Researcher: What is the target, and where does the binder sit?

Modeller: It is Hfq, an RNA chaperone from Bacillus. An antibody Fv covers a patch of strands, loops and helix that mixes acidic and nonpolar side chains. All structures and binding effects here are computed predictions, not measurements.

Researcher: The target sequence is: MFLKFDAILQYLDHCKMPCKFILQNGKTLSGIIDGRDPYMIYVQTDDKTHCVFKGSIIDLIPAEKLDLKEINSTTSKWEKSKEAKRQHV

The starting Fv is: VH: QVQLQQSGPRLVRPSQTLSLTCAISGDSISTTSNRWSWIRQSPSRGLEWLGRTNYLSSWKNDYAVSVKSRITVNPDTSRNQFTLQLNSVTPEDTALYYCARNRGPNLGLKIWGQGTLVTVSS VL: QSALTQPASVSGSPGQSITISCTGTSSNVGRTNYVSWYQQHPDKAPKVLLYEVSKRASGVSSRFSGSKSGNTASLTISGLQAEDQADYHCSSYTVRRGYVFGGGTKLTVL

Structure prediction before any mutation:
Amino acid sequence: MFLKFDAILQYLDHCKMPCKFILQNGKTLSGIIDGRDPYMIYVQTDDKTHCVFKGSIIDLIPAEKLDLKEINSTTSKWEKSKEAKRQHV
Amino acid sequence: QVQLQQSGPRLVRPSQTLSLTCAISGDSISTTSNRWSWIRQSPSRGLEWLGRTNYLSSWKNDYAVSVKSRITVNPDTSRNQFTLQLNSVTPEDTALYYCARNRGPNLGLKIWGQGTLVTVSS
Amino acid sequence: QSALTQPASVSGSPGQSITISCTGTSSNVGRTNYVSWYQQHPDKAPKVLLYEVSKRASGVSSRFSGSKSGNTASLTISGLQAEDQADYHCSSYTVRRGYVFGGGTKLTVL
């Protein structure tokens, strides 16, 4: 099973999963993903929002064990729903 | 410095709505890292988390499955307080009710209100 | 039931060490590192002792320590003192279920 990194980010954002991020410069960031665009994730910490480039993330440590099959099936359903809305409009 | 002061009726009739208020001093209800919860305690079930409200770009709510169909937690930014509404109560809802705050990513409930014993009885 | 299981009571003598267990499932304690412990004296609100399994809240004595293995978290209190006599509660947090608490443990210091 191939699971795209963006699907993992989408799932973590939807669930508001607390995560620890280890960045390329060795900096560690702990927070919740609250929004994304093609290049960045927006990580909410105790007192501010960090704009983090996806490419700067070396390691991503969610607070909970992930079920990769559940993530794959859940994010696939979301993508089918988006396609249906585009065809309806 | 942060304090939570609870208020509300202590006796509620079956089938009615239980309503409690938690007033916040020493911090703003809309500060992004603050998470505002209601918890209850009874001899038969112990501590039971009921739900949470918090501000993250918009107001978010999360409710325990056991009460999800009956509960609403409402923030009131103008009064710096939040409320619990629990509909269609039964004697099983008799408990000591607490409001509490934690901050993300620290999910320990650090600040608690004084508690309100609510009895559901006819 | 999804409730976390704790012993109803434990006891120890001053100076001894005791351990309180908190057993859940792979859907709660076994799934998350967000496990907390609370101390509650009579007629008082719970006070957080530990969060994230083993991190002590501010002002909490190093006599309180925590660990987790599989679906079971443990609170250890070393050098028992009379003031440790209280109820102790564990909790876990997951995004799907929120907070889930144990039934509580009454600690008696003899």

How do they meet?

Modeller: Numbering is sequential along each chain. Binder residues carry VH or VL; the rest are the target's. VH lies against Asp34, Gln44 and Asp46, while VL covers Met17, Pro18 and the loop from Ala63 to Lys65.

Researcher: How would a candidate carrying VH R35Y fare relative to the start?

Modeller: Likely better, and it becomes the current lead. Arginine and tyrosine both only graze Ile32 from this CDR-H1 position, but VH Pro105 gains contact with Asp46. The benefit may be indirect, through the seating of CDR-H3.

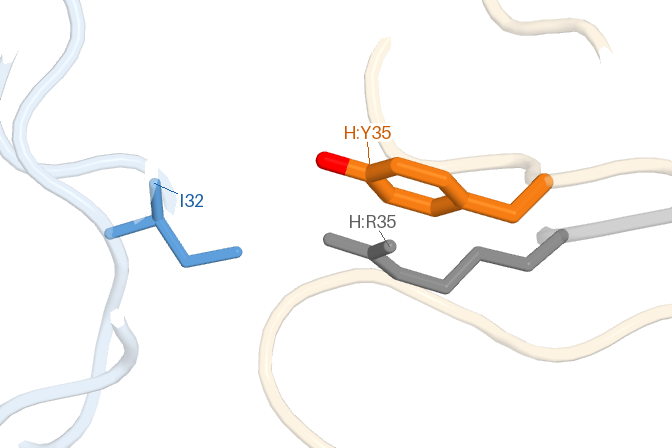
VH R35Y near Ile32, with the old side chain gray, the new one orange and target residues blue. Throughout, dashed lines are the polar contacts of just the one model drawn; the text goes by what most predictions agree on, which may be fewer bonds.

Researcher: Is binding diminished by the swap VH R103I?

Modeller: Yes, it is predicted to drop, so arginine stays. In CDR-H3 it hydrogen-bonds to the backbone of Asp46, whereas isoleucine merely rests against that residue. Losing a positive charge beside an acid plausibly matters.

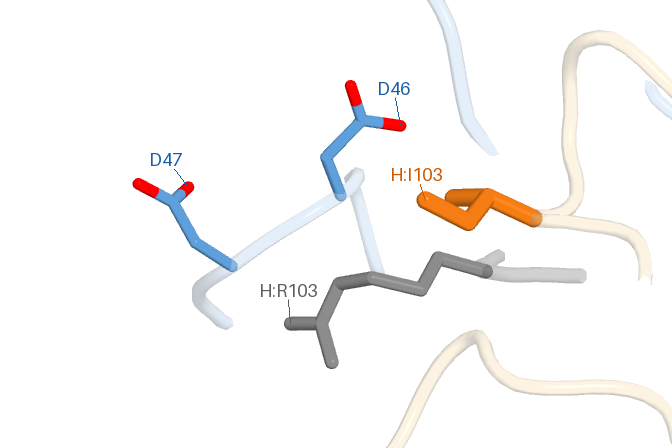
VH R103I beside Asp46 and Asp47.

Researcher: Does VH P105S make a weaker or stronger partner?

Modeller: Stronger, by prediction, and it is kept. Proline lies against Ser30, Gly31 and Asp46; serine hydrogen-bonds to Asp46 through both backbone and side chain. VH Ser33 gains a bond to Asp46 too. Freeing a backbone NH, which proline lacks, may be what helps.

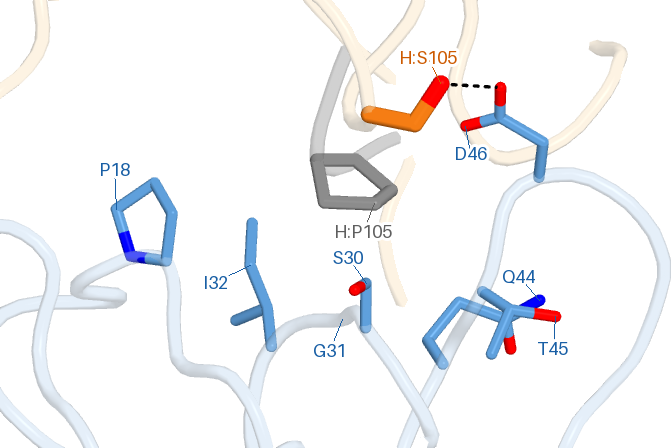
VH P105S with Ser30, Gly31, Asp46 and their neighbours.

Researcher: Is VL N33I harmful or helpful?

Modeller: Neither; it is modelled as roughly neutral and is not kept. This CDR-L1 position bonds backbone to backbone with Ala63 either way. Isoleucine adds packing on Ala63, and VL Lys55 no longer sits close to the like-charged Lys20, without evident benefit.

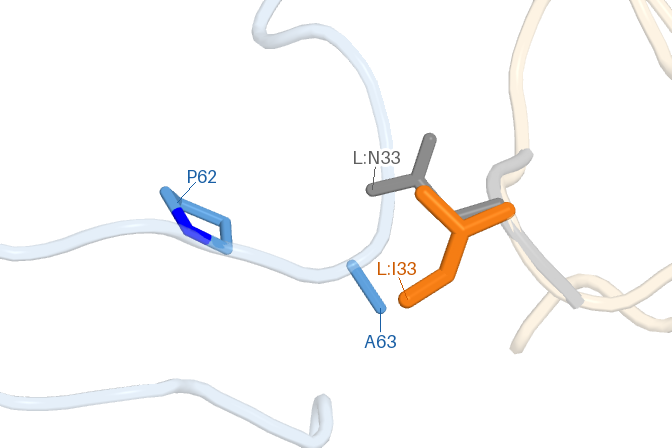
VL N33I beside Pro62 and Ala63.

Researcher: How would VH S33R fare against the current lead?

Modeller: Likely worse, so serine remains. Arginine spreads over Ile32, Gln44 and Asp46 but gives up serine's hydrogen bond to Asp46, and VH Ser105 loses one there as well. Despite its complementary charge, it may be too bulky for this spot.

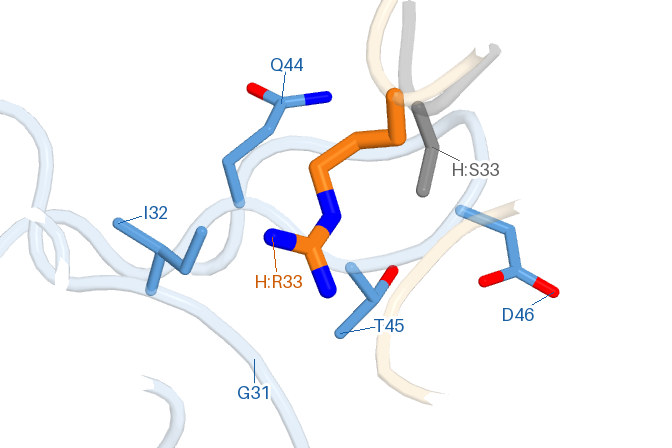
VH S33R with Ile32, Gln44 and Asp46.

Researcher: Does VH T32S diminish binding?

Modeller: No, predicted binding is about the same, and threonine stays. Both residues touch Gln44 from CDR-H1, so threonine's extra methyl seems dispensable.

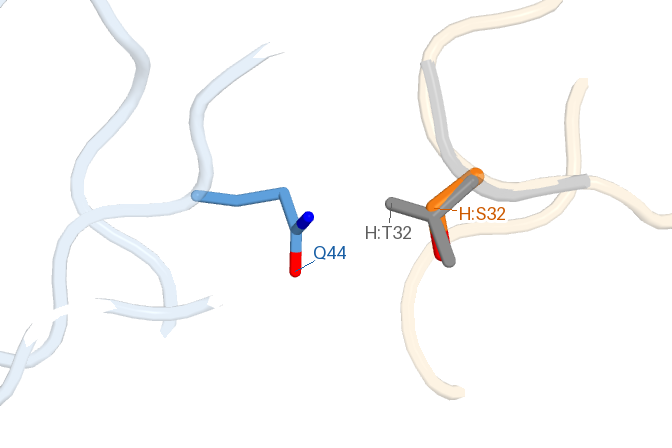
VH T32S beside Gln44.

Researcher: Is the VL N33F candidate weaker or stronger?

Modeller: Apparently neither, as modelled, so the lead is unchanged. Phenylalanine preserves the backbone bond to Ala63 and leans on that residue, an extra contact that seems to count for little.

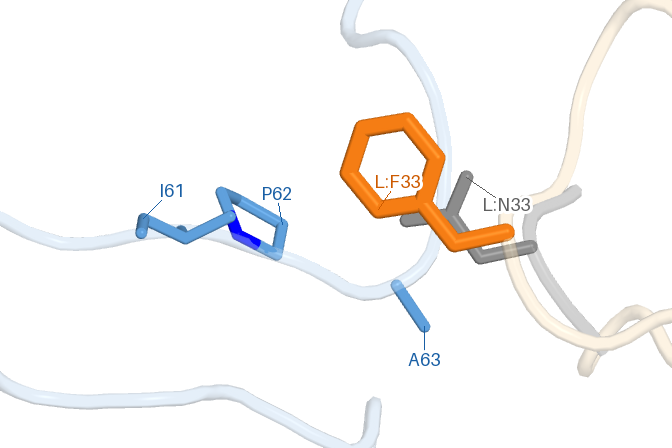
VL N33F with Ile61, Pro62 and Ala63.

Researcher: Does VH G104I harm or help the complex?

Modeller: It is predicted to help, and joins the lead. Glycine offers only a backbone hydrogen bond to Asp46. Isoleucine keeps it while nestling against Ile32, Gln44, Thr45 and Asp46, probably filling vacant space. Elsewhere, VH Leu107 meets Pro18, VL Arg31 settles against Glu64, and VH Ser33 shifts its bond to the Asp46 backbone.

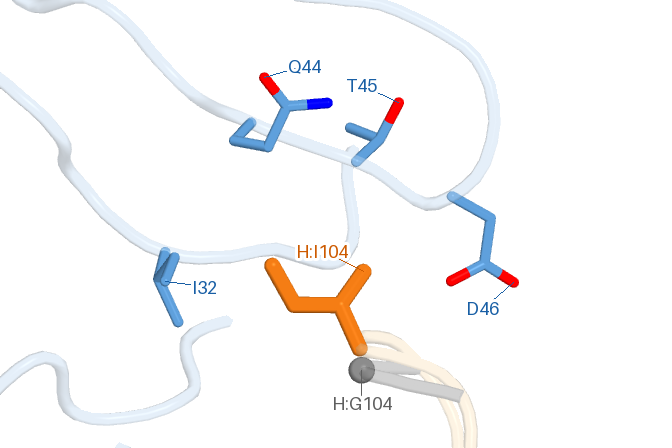
VH G104I with Ile32, Gln44, Thr45 and Asp46.

Researcher: Were the binder to carry VH S105A, how would it compare?

Modeller: Likely on par with the current lead, which retains serine. Alanine loses the side-chain bond to Asp46, keeps the backbone one and touches Ser30. That suggests the hydroxyl is optional.

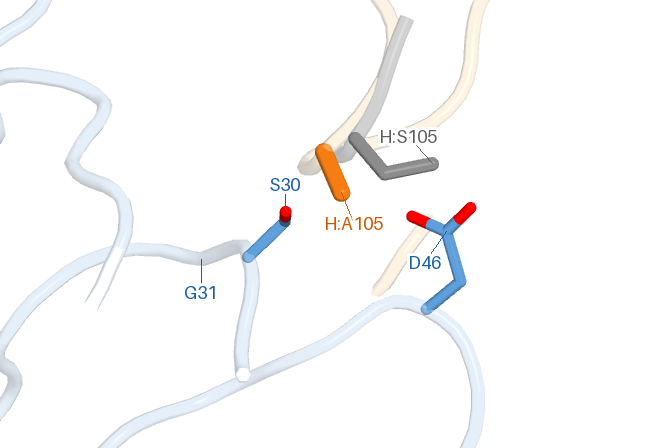
VH S105A with Ser30, Gly31 and Asp46.

Researcher: Is binding reduced with VL N33V?

Modeller: No, it is expected to hold level, and asparagine stays. Valine maintains the backbone bond and adds contact with Ala63, while VH Leu107 comes away from Pro18.

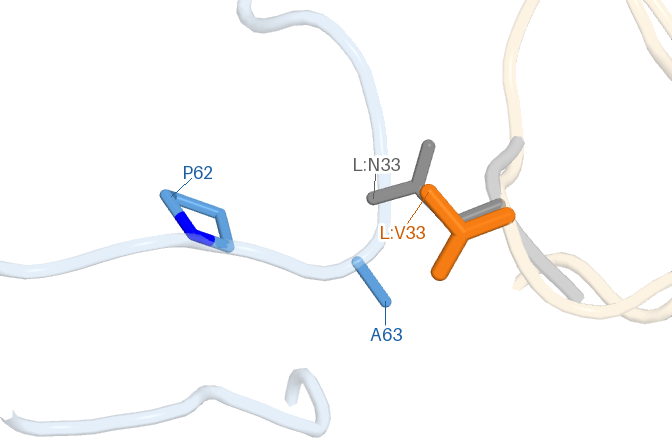
VL N33V beside Pro62 and Ala63.

Researcher: And VL N33E, a weaker or stronger partner?

Modeller: Neither, the prediction suggests, so it is set aside. Glutamate makes the same backbone bond to Ala63 as asparagine. Even a charge seems tolerated, presumably because the main chain does the work.

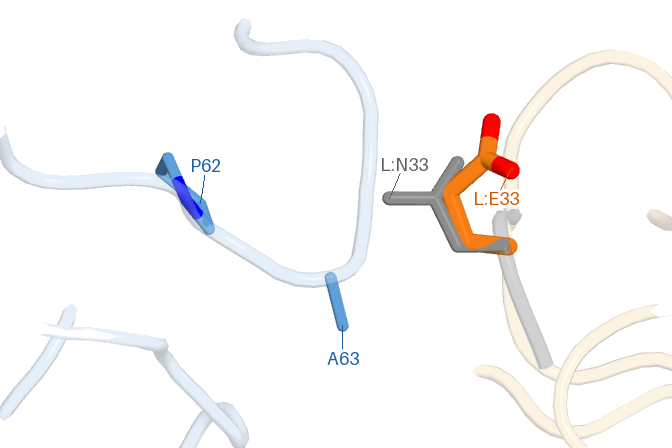
VL N33E beside Pro62 and Ala63.

Researcher: Is VL T32K harmful or helpful?

Modeller: Harmful, by a large predicted margin, so threonine stays. Threonine only brushes Ala63 and Glu64; lysine presses against Glu64 and forms a salt bridge. But VL Arg31 loses its own bridge and packing there, and VL Gly30 loses its backbone bond to Lys65. New contacts from VL Arg31 to Lys65 and VL Asn33 to Pro62 do not compensate. Lysine seems to compete with its neighbour and unsettle CDR-L1.

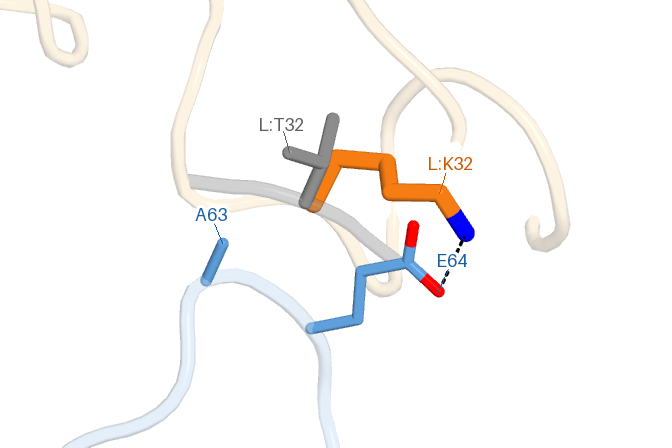
VL T32K beside Ala63 and Glu64.

Researcher: How would a candidate with VL V95R fare?

Modeller: Likely worse than the current lead, so it is dropped. This CDR-L3 position keeps its backbone bond to Glu64 but trades Met17 for Cys15. VL Tyr93 loses Pro18 and VL Arg31 its packing against Glu64, although VL Arg96 gains a salt bridge to Glu70. Valine probably suits the nonpolar patch better.

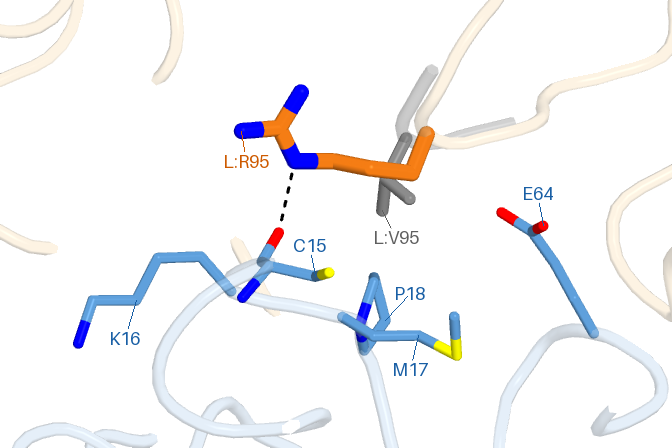
VL V95R with Cys15, Met17, Pro18 and Glu64.

Researcher: Is binding diminished with VL Y34F?

Modeller: No, it is computed to be much the same, and tyrosine stays. Either ring lies against Pro18 and Ala63, so the hydroxyl appears unnecessary. VL Asn33 also picks up packing against Ala63.

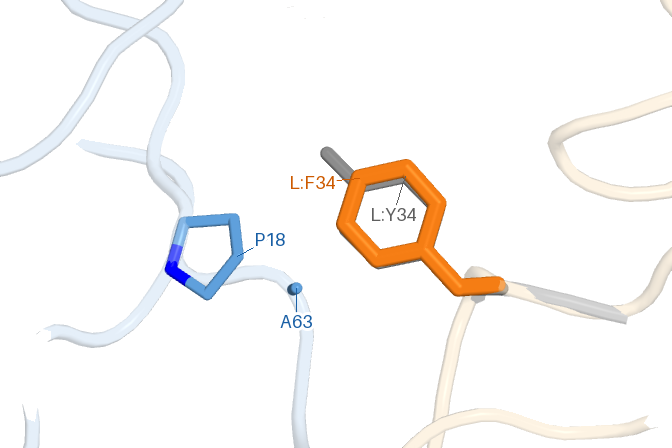
VL Y34F beside Pro18 and Ala63.

Researcher: Is the VH S105L variant weaker or stronger?

Modeller: Weaker, it appears from the prediction, so serine remains. Leucine touches Ser30, Gly31, Thr45 and Asp46 but forfeits both hydrogen bonds. VH Ile104 also loses its backbone bond to Asp46 and its packing on Thr45 and Asp46. Bulk here seems to dislodge CDR-H3, outweighing new VL contacts with Cys15 and Glu70.

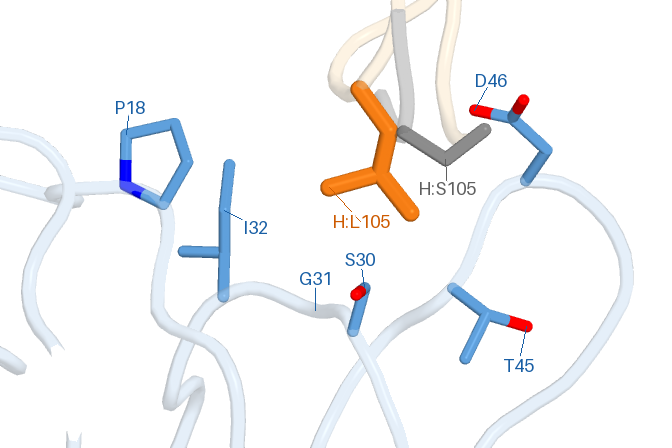
VH S105L with Ser30, Gly31, Thr45 and Asp46.

Researcher: Does VL N33F harm or help now that the lead carries VH Ile104?

Modeller: Neither; it is again predicted to be roughly neutral and is left out. As before, the backbone bond persists and phenylalanine adds contact with Ala63.

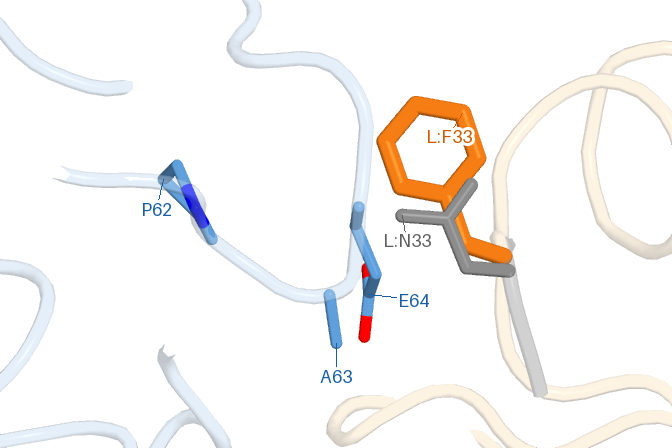
VL N33F with Pro62, Ala63 and Glu64.

Researcher: Were the binder to carry VH R103K, how would it do?

Modeller: Likely on par with the current lead, which keeps arginine. Lysine still lies against Asp46 but lacks the hydrogen bond to its backbone. Since isoleucine also lacks that bond and fares worse, charge may matter more than the bond.

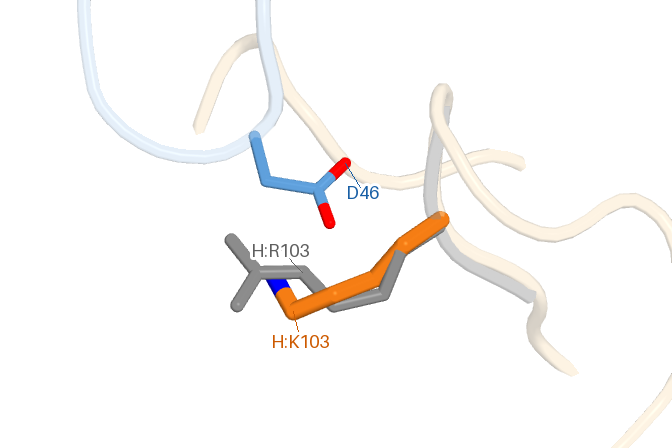
VH R103K beside Asp46.

Researcher: Which design comes out best overall?

Modeller: The one combining VH R35Y, P105S and G104I. It is predicted to bind far better than the start, with a confidently modelled interface.

Its sequence is: VH: QVQLQQSGPRLVRPSQTLSLTCAISGDSISTTSNYWSWIRQSPSRGLEWLGRTNYLSSWKNDYAVSVKSRITVNPDTSRNQFTLQLNSVTPEDTALYYCARNRISNLGLKIWGQGTLVTVSS VL: QSALTQPASVSGSPGQSITISCTGTSSNVGRTNYVSWYQQHPDKAPKVLLYEVSKRASGVSSRFSGSKSGNTASLTISGLQAEDQADYHCSSYTVRRGYVFGGGTKLTVL

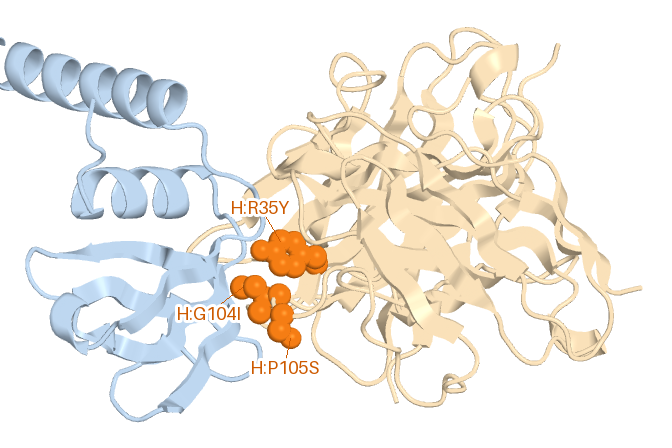
The final complex, with the target pale blue, the binder pale orange and side chains that differ from the start as orange spheres.

Researcher: So what does this target want from a binder?

Modeller: The predictions favor a CDR-H3 fitted around Asp46: a positive side chain at VH 103, isoleucine's nonpolar bulk at VH 104, and a small residue with a free backbone NH at VH 105. Nearby, they prefer serine at VH 33 and tyrosine at VH 35 over arginine.

For VL, they favor keeping VL Arg31 paired with Glu64, a compact nonpolar residue at VL 95 against Met17, and an aromatic ring at VL 34 over Pro18. VL 33 works through its backbone and accepts varied side chains. They disfavor crowding VH 105, or putting long positive side chains at VH 33, VL 32 or VL 95, where the new contacts come at the cost of existing ones.